The surface this nanobody covers, on a cupin domain-containing protein from Bacillaceae, is a patch of strands and their adjoining loops, where exposed hydrophobic side chains lie among acidic ones. Every structure and every change in binding described here comes from a computer model judging predicted interfaces, and none is measured.

Target sequence: MKLFRFAQEEGTLITQYDSHFKMTKLLANTGDVHMSCMYVNSGDCIGTHETTVPQLFLVVQGEGIVRGSDKQEMRVKAGEAAFWKAGEYHAARSETGMMAIVIEGLDIKPDQFMKEFLPTPTPETSLY

Starting binder: QVQLQESGGGLVQPGGSLRLSCAASGRTINDFFISWFRQAPGKEREFVAVATPGLRQIFYADSVQGRFTVSRDDAKNTVYLQMNSLKPEDTAVYYCAIKDFRIKGFPEVYWGQGTQVTVSA

Backbone model:
Amino acid sequence: MKLFRFAQEEGTLITQYDSHFKMTKLLANTGDVHMSCMYVNSGDCIGTHETTVPQLFLVVQGEGIVRGSDKQEMRVKAGEAAFWKAGEYHAARSETGMMAIVIEGLDIKPDQFMKEFLPTPTPETSLY
Amino acid sequence: QVQLQESGGGLVQPGGSLRLSCAASGRTINDFFISWFRQAPGKEREFVAVATPGLRQIFYADSVQGRFTVSRDDAKNTVYLQMNSLKPEDTAVYYCAIKDFRIKGFPEVYWGQGTQVTVSA
Repeated sequence: MKLFRFAQEEGTLITQYDSHFKMTKLLANTGDVHMSCMYVNSGDCIGTHETTVPQLFLVVQGEGIVRGSDKQEMRVKAGEAAFWKAGEYHAARSETGMMAIVIEGLDIKPDQFMKEFLPTPTPETSLY
Repeated sequence: QVQLQESGGGLVQPGGSLRLSCAASGRTINDFFISWFRQAPGKEREFVAVATPGLRQIFYADSVQGRFTVSRDDAKNTVYLQMNSLKPEDTAVYYCAIKDFRIKGFPEVYWGQGTQVTVSA
């Protein structure tokens, strides 16, 4: 499992055409993709199962916990994403609720535009 | 209704070749993402290959890249796994799996029963 950041802190200010907004690019894909919106409400989960098609899990609202084949649990929040390659186990849950856009396909290269980050314990998590 | 049938497993010598089949009925093979997985004795099930509908894109596990090839026969509505240069470590039960994103409901993964491949030293 790899984690990526697409929050506006990573974004580029766009001023073309007298614009003023920030953009983070997510994906450019030329192959088949499928997209869904997943609502993982408070206490909901996505049960552990095998990833047969590579999956990008983009947290848009709220926060949750994601897990890969190593069973290491990682916190993700709005503006952060998880990626599971084919053959990995994946799971997700949320204590307080999250909404994610899920993109599934073979030629998903999240590192093309998004920075990978290494998971580190939060100060609250690492104390206990 | 989709029915999935695997065949073509057997005993083969190291360096030999074998072709596995995954036949889907009730719908065309172009409707599915199709995967091959394998499970060796005492190991967890591992990824071998995945293909988009119609095999437009195919990805392989590093351990089989260049030795295994996914292909199809449209007349038989069947996907094949051609396994060349077989090694004792390729000994496993091989599974075909399908995922259909075109249904209205949740796109569940459906697994076959598996076919045994044995590469004897």

Residues are numbered sequentially along each chain, not by an antibody scheme. At the start, the binder's F33, V50, T52 and F59 gather around target L106, while its F33 and F101 cover target H34 and V53. The binder's framework aromatics F37, F47 and W111 lie across target E50, T52, A86 and G87. Salt bridges join binder R45, R56 and K99 to target E50, D32 and E104, respectively. Notice that both chains have a T52.

Each variant is made from the best design so far, called the reference, and compared with it.

## Variant 1: S35E/P53A/I58W

What does S35E/P53A/I58W do to the binder's affinity? It lowers predicted affinity sharply. In the reference, S35 in CDR1 hydrogen-bonds to the backbone of target T52, while P53 and I58 in CDR2 only graze target D32 and L106. The variant cannot be placed reliably on the target. Glutamate may be too long for the serine's place, but the three edits cannot be separated.

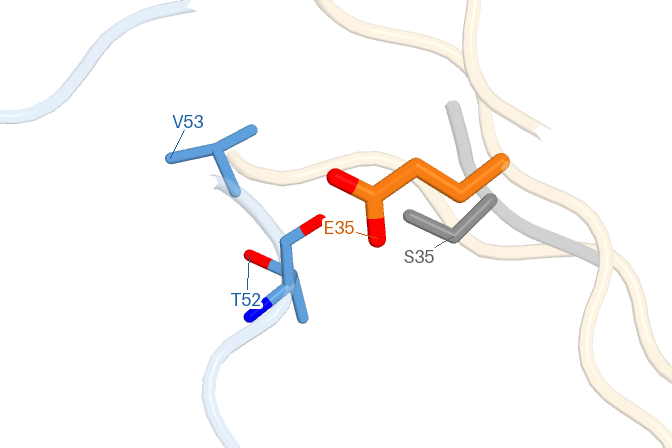
Binder edit S35E beside target T52 and V53, with the old side chain gray, the new one orange and target residues blue. Only one of the repeated predictions is pictured each time, with dashes for its possible hydrogen bonds; the text goes by what most predictions agree on, which may be fewer bonds.

## Variant 2: T52S

Is T52S, in the binder's CDR2, worth pursuing? Yes, it is predicted to bind better, and it becomes the reference. Threonine rests against target L106. Serine keeps that contact and also meets target D32, forming a hydrogen bond, while binder P53 settles against the same aspartate. Losing a methyl group probably lets the hydroxyl approach the carboxylate more easily.

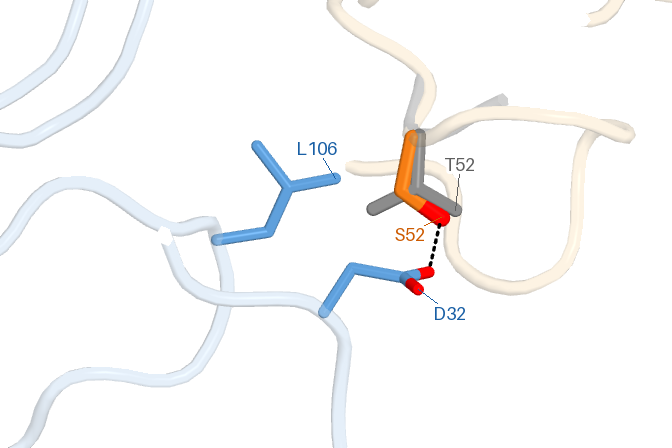
Binder edit T52S with target D32 and L106.

## Variant 3: V50P/R56Y/Q57M

True or false: V50P/R56Y/Q57M costs the binder some of its binding. True, and the predicted loss is large. In the reference's CDR2, V50 and Q57 touch target L106 and R56 pairs with target D32. No trustworthy arrangement emerges for the variant, so we can only infer causes: tyrosine cannot replace a salt bridge, and proline may distort the backbone.

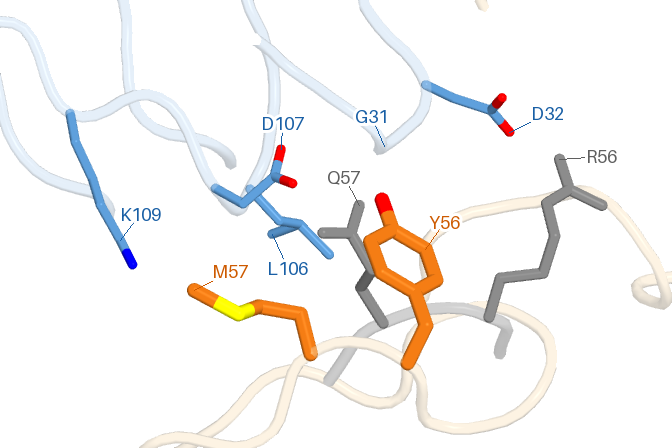
Binder edits Q57M and R56Y near target G31, D32, L106, D107 and K109.

## Variant 4: D31E/K99V/E108K

Does D31E/K99V/E108K undermine what the reference does well? Yes, modelled binding is far worse. K99 in CDR3 forms a salt bridge with target E104, whereas valine merely brushes target T52 and V53. Binder positions 31 and 108 have no lasting contact before or after. The lost charge pair is a plausible contributor, though it is not tested alone here.

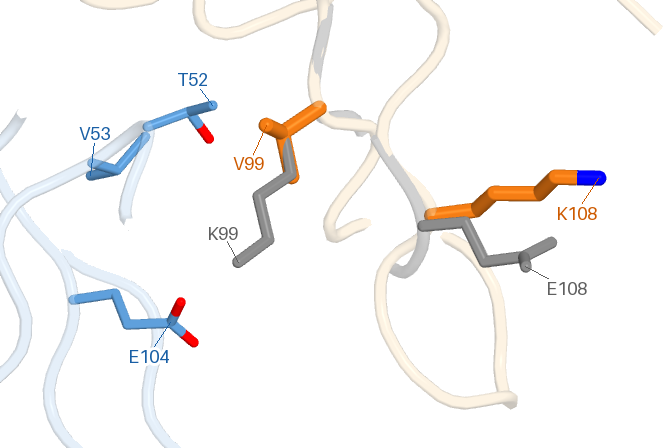
Binder edits K99V and E108K, shown with target T52, V53 and E104.

## Variant 5: F33Q/S52F/K99E

Would you rate F33Q/S52F/K99E positive, negative or null for affinity? Strongly negative, by prediction, with no dependable bound structure. The edits remove the CDR1 ring that covers target D32, V53 and L106, replace the hydroxyl bonded to target D32 with a bulky ring, and put an acid where lysine faces target E104. Any of these could hurt.

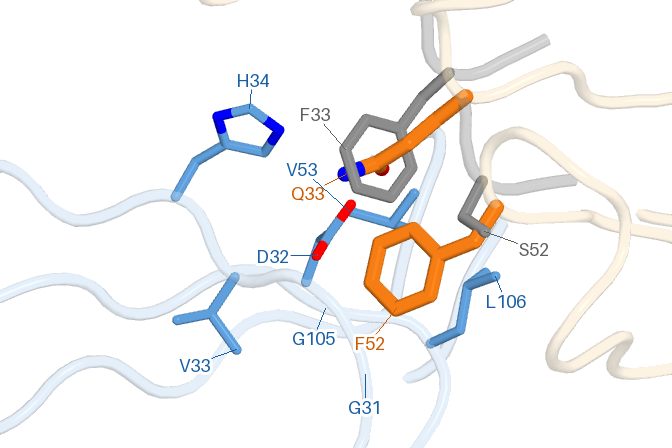
Binder edits S52F and F33Q among target residues including D32, H34, V53 and L106.

## Variant 6: S52T/R102N/E108K

What happens to affinity with S52T/R102N/E108K? The computed affinity falls steeply. Threonine at binder position 52 touches target D32 and L106 but lacks serine's hydrogen bond. Binder F33 and P53 also lose target D32, and F47 loses target G87, although binder F106 picks up target H49. The return to threonine probably explains part of the fall. The CDR3 edits make no stable contact but may contribute indirectly.

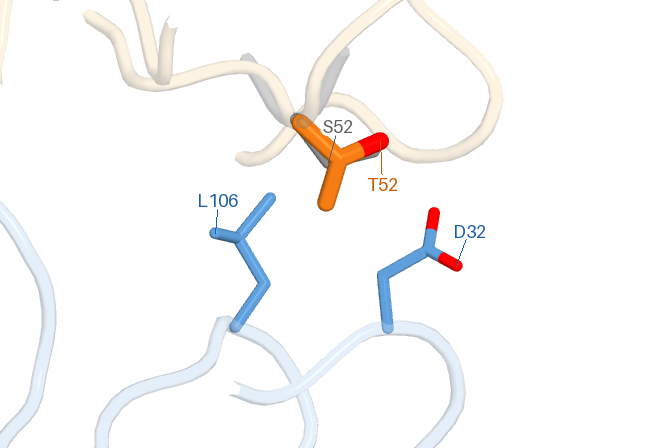
Binder edit S52T with target D32 and L106.

## Variant 7: K99N

Is K99N worth pursuing for binding? No, it is predicted to bind worse. The binder gives up its salt bridge to target E104, and the shorter, neutral asparagine hydrogen-bonds to target T52 instead. In this setting, the new bond apparently does not repay the lost charge pair.

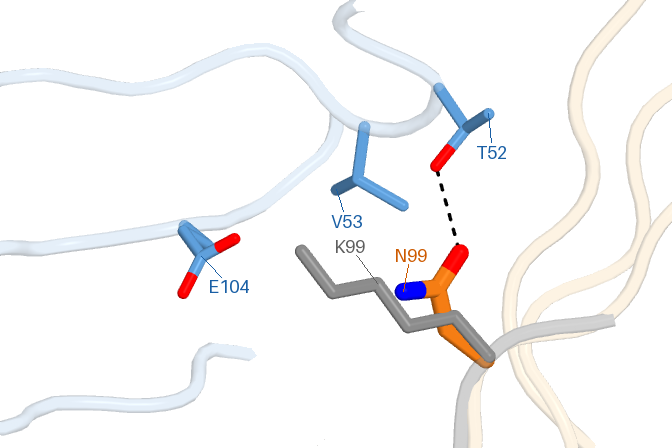
Binder edit K99N with target T52, V53 and E104.

## Variant 8: T28S

True or false: T28S costs some binding. False; predicted binding stays about the same, and the reference is unchanged. Neither threonine nor serine at this CDR1 position holds on to the target, so the methyl group seems to matter little.

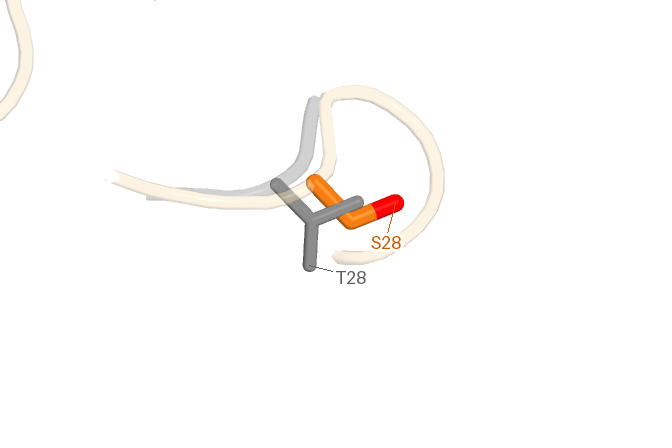
Binder edit T28S, with no target residue close enough to draw.

## Variant 9: I29V/D31E/F106P

Does I29V/D31E/F106P undermine the reference's hold on the target? No, it keeps pace in the model, though it is not carried forward. Binder positions 29 and 31 in CDR1 and 106 in CDR3 make no persistent contact in either form, which probably explains why even exchanging phenylalanine for proline is tolerated.

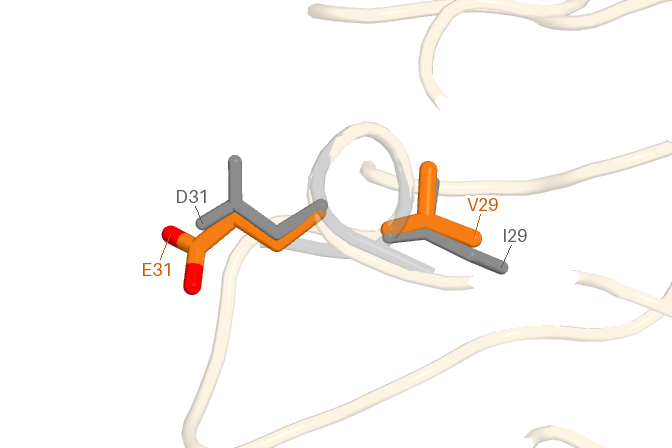
Binder edits I29V and D31E, with no target residue near enough to show.

## Variant 10: S35D/S52R/I58V

Is S35D/S52R/I58V positive, negative or null for affinity? Most likely negative: the prediction is far worse and yields no convincing complex. In the reference, binder S35 and I58 lightly touch target T52 and L106, and S52 bonds to target D32. Arginine might seem a natural partner for that aspartate, but it may not fit where serine does. An acid at binder position 35 could also be costly to bury.

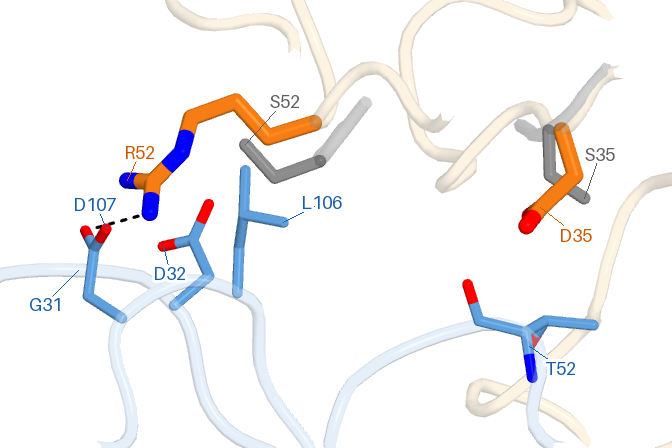
Binder edits S52R and S35D with target G31, D32, T52, L106 and D107.

## Variant 11: K99N/R102P/E108Q

What does K99N/R102P/E108Q, all in CDR3, do to affinity? It raises predicted affinity, and all three edits enter the reference. N99 again trades the salt bridge for a hydrogen bond to target T52, and now also leans on target V53. Binder F33 gains target H34, and Q57 bonds to the backbone of target T30. In exchange, binder S52 loses target L106, and F101 loses target V53 and E104.

Since K99N alone fares worse, the difference lies with R102P, E108Q or both. Neither position engages the target steadily, so they may act by reshaping the loop.

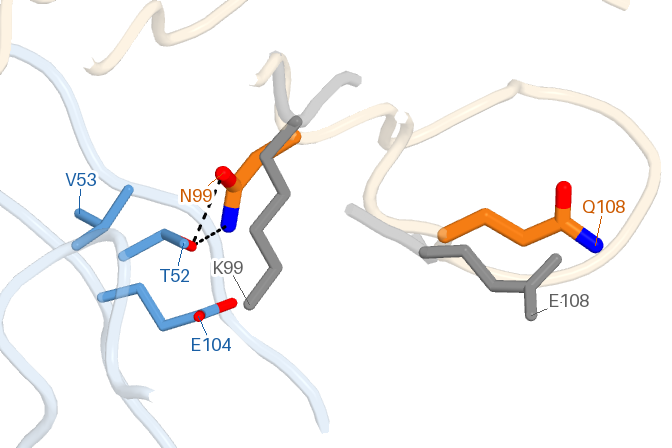
Binder edits K99N and E108Q, shown with target T52, V53 and E104.

## Variant 12: F33R

Is F33R an edit to pursue? No, it is expected to bind far worse. The phenylalanine spans target D32, V33, H34, V53, G105 and L106, of which arginine keeps only H34, V53 and L106. Binder P53 slips off target D32, N99 leaves target V53, and Q57 loses its bond to target T30. New contacts from binder F106 and V109 to target H49 and T52 do not compensate. Despite the acids nearby, this spot appears to prefer a flat, nonpolar ring.

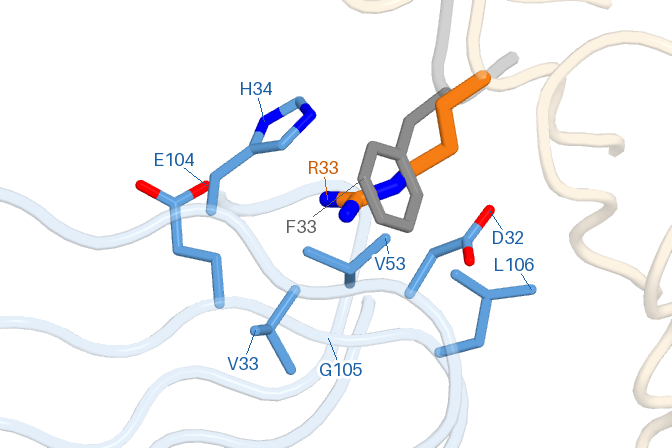
Binder edit F33R among target residues including D32, H34, V53, E104 and L106.

## Variant 13: F106P

True or false: F106P on its own costs binding. False; computed binding is about level, and the reference stays. Neither residue at this CDR3 position keeps a contact with the target, consistent with the tolerance seen in variant 9.

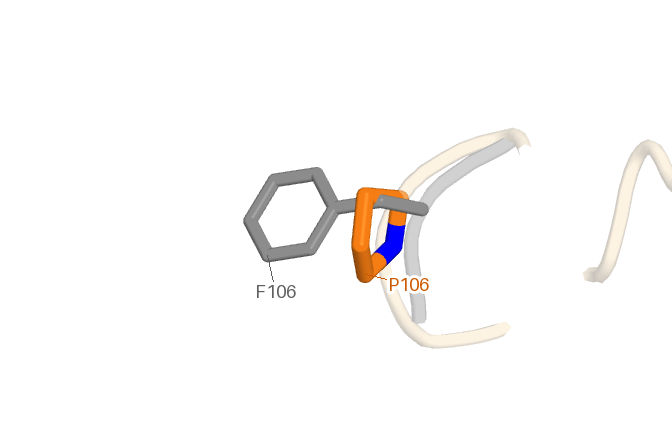
Binder edit F106P, with no target residue within drawing range.

## Variant 14: S35T/S52G/P53L

Does S35T/S52G/P53L undermine the reference? Yes, predicted binding drops a long way. Binder T35 retains the bond to the backbone of target T52 and nestles against that residue, while L53 touches target D32 and bonds to it through its own backbone. Glycine, however, loses serine's bond to D32. Binder Q57 shifts from target L106 to G31, and binder F37 and A97 gain target A86 and T52. These gains do not explain the drop; the missing hydroxyl and a looser CDR2 might.

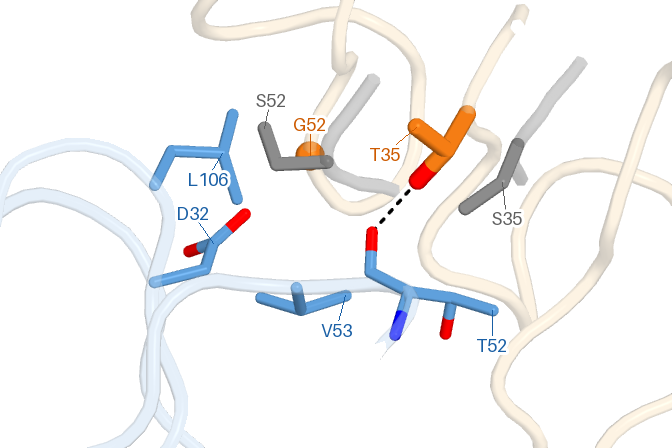
Binder edits S35T and S52G with target D32, T52, V53 and L106.

## Variant 15: T28S/F59L/V109T

How would you rate T28S/F59L/V109T for affinity: positive, negative or null? Positive, the model predicts, and this variant becomes the reference. Leucine in CDR2 keeps phenylalanine's hydrophobic contact with target L106. Binder position 109 still only skims target T52, and position 28 stays out of contact. Elsewhere, binder S52 regains target L106 and F101 reaches target M35. A small adjustment in fit may be responsible, but no single edit can take the credit.

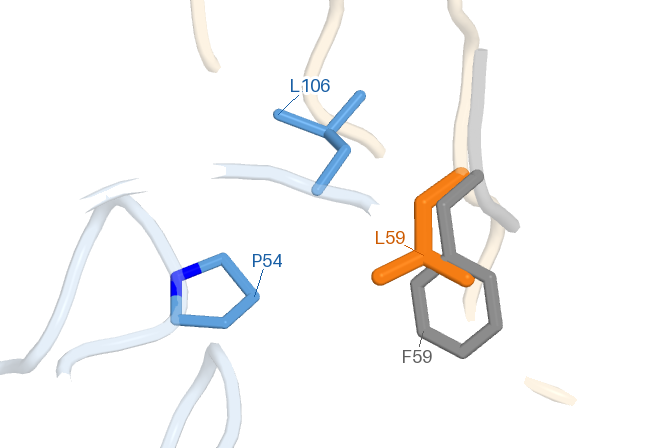
Binder edit F59L with target P54 and L106.

## Variant 16: S52H/P53T/F101L

What does S52H/P53T/F101L do to affinity? It lowers modelled affinity greatly, so the reference stands. Histidine still bonds to target D32 but leaves L106, and threonine loses proline's contact with D32. In CDR3, leucine reaches only target H34, where phenylalanine also covers M35 and S36. Binder F33 and N99 gain target E104, but F33 loses target D32 and L59 loses target L106. Keeping the hydrogen bond seems insufficient when the surrounding packing erodes.

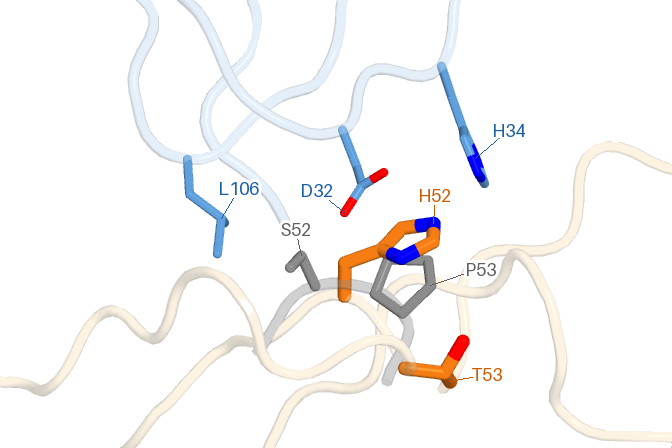
Binder edits S52H and P53T with target D32, H34 and L106.

## What this target wants

The best design is variant 15, which carries T28S/T52S/F59L/K99N/R102P/E108Q/V109T relative to the start. It is predicted to bind far better than the starting nanobody, with a confidently modelled interface.

Final sequence: QVQLQESGGGLVQPGGSLRLSCAASGRSINDFFISWFRQAPGKEREFVAVASPGLRQILYADSVQGRFTVSRDDAKNTVYLQMNSLKPEDTAVYYCAINDFPIKGFPQTYWGQGTQVTVSA

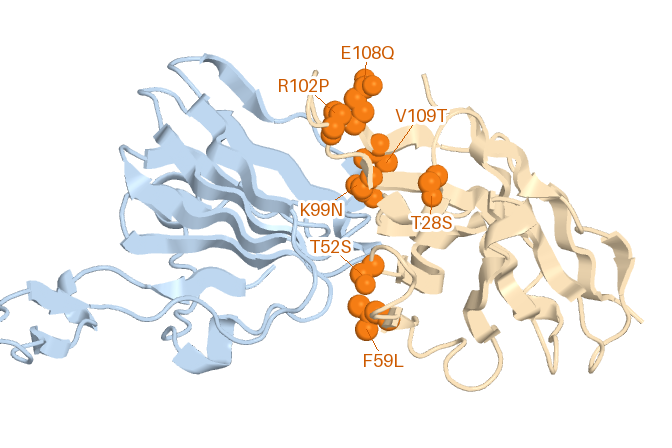
The whole final complex, with the target pale blue, the binder pale orange and side chains that differ from the start as orange spheres.

The predictions favor nonpolar cover for target H34, V53 and L106. Binder F33 spans that patch, V50 and L59 join it at L106, and F101 lies along target H34 to S36. Around target D32, they favor a small hydrogen-bond donor, serine, at binder position 52, accompanied by P53, the positive R56, and Q57 bonding to the target backbone.

Binder S35 supplies a small hydroxyl to the backbone of target T52. The framework aromatics F37, F47 and W111 and the salt bridge from R45 to target E50 complete the interface, though no variant tests them. At binder position 99, asparagine is favored over lysine only in the company of R102P/E108Q, so edits away from the interface deserve attention too.

Binder positions 28, 29, 31 and 106 tolerate the substitutions tried. The predictions argue directly against arginine at 33. Less certainly, because the evidence comes from combined edits, they argue against acids at 35, bulky residues or glycine at 52, replacing P53, and lysine at 108.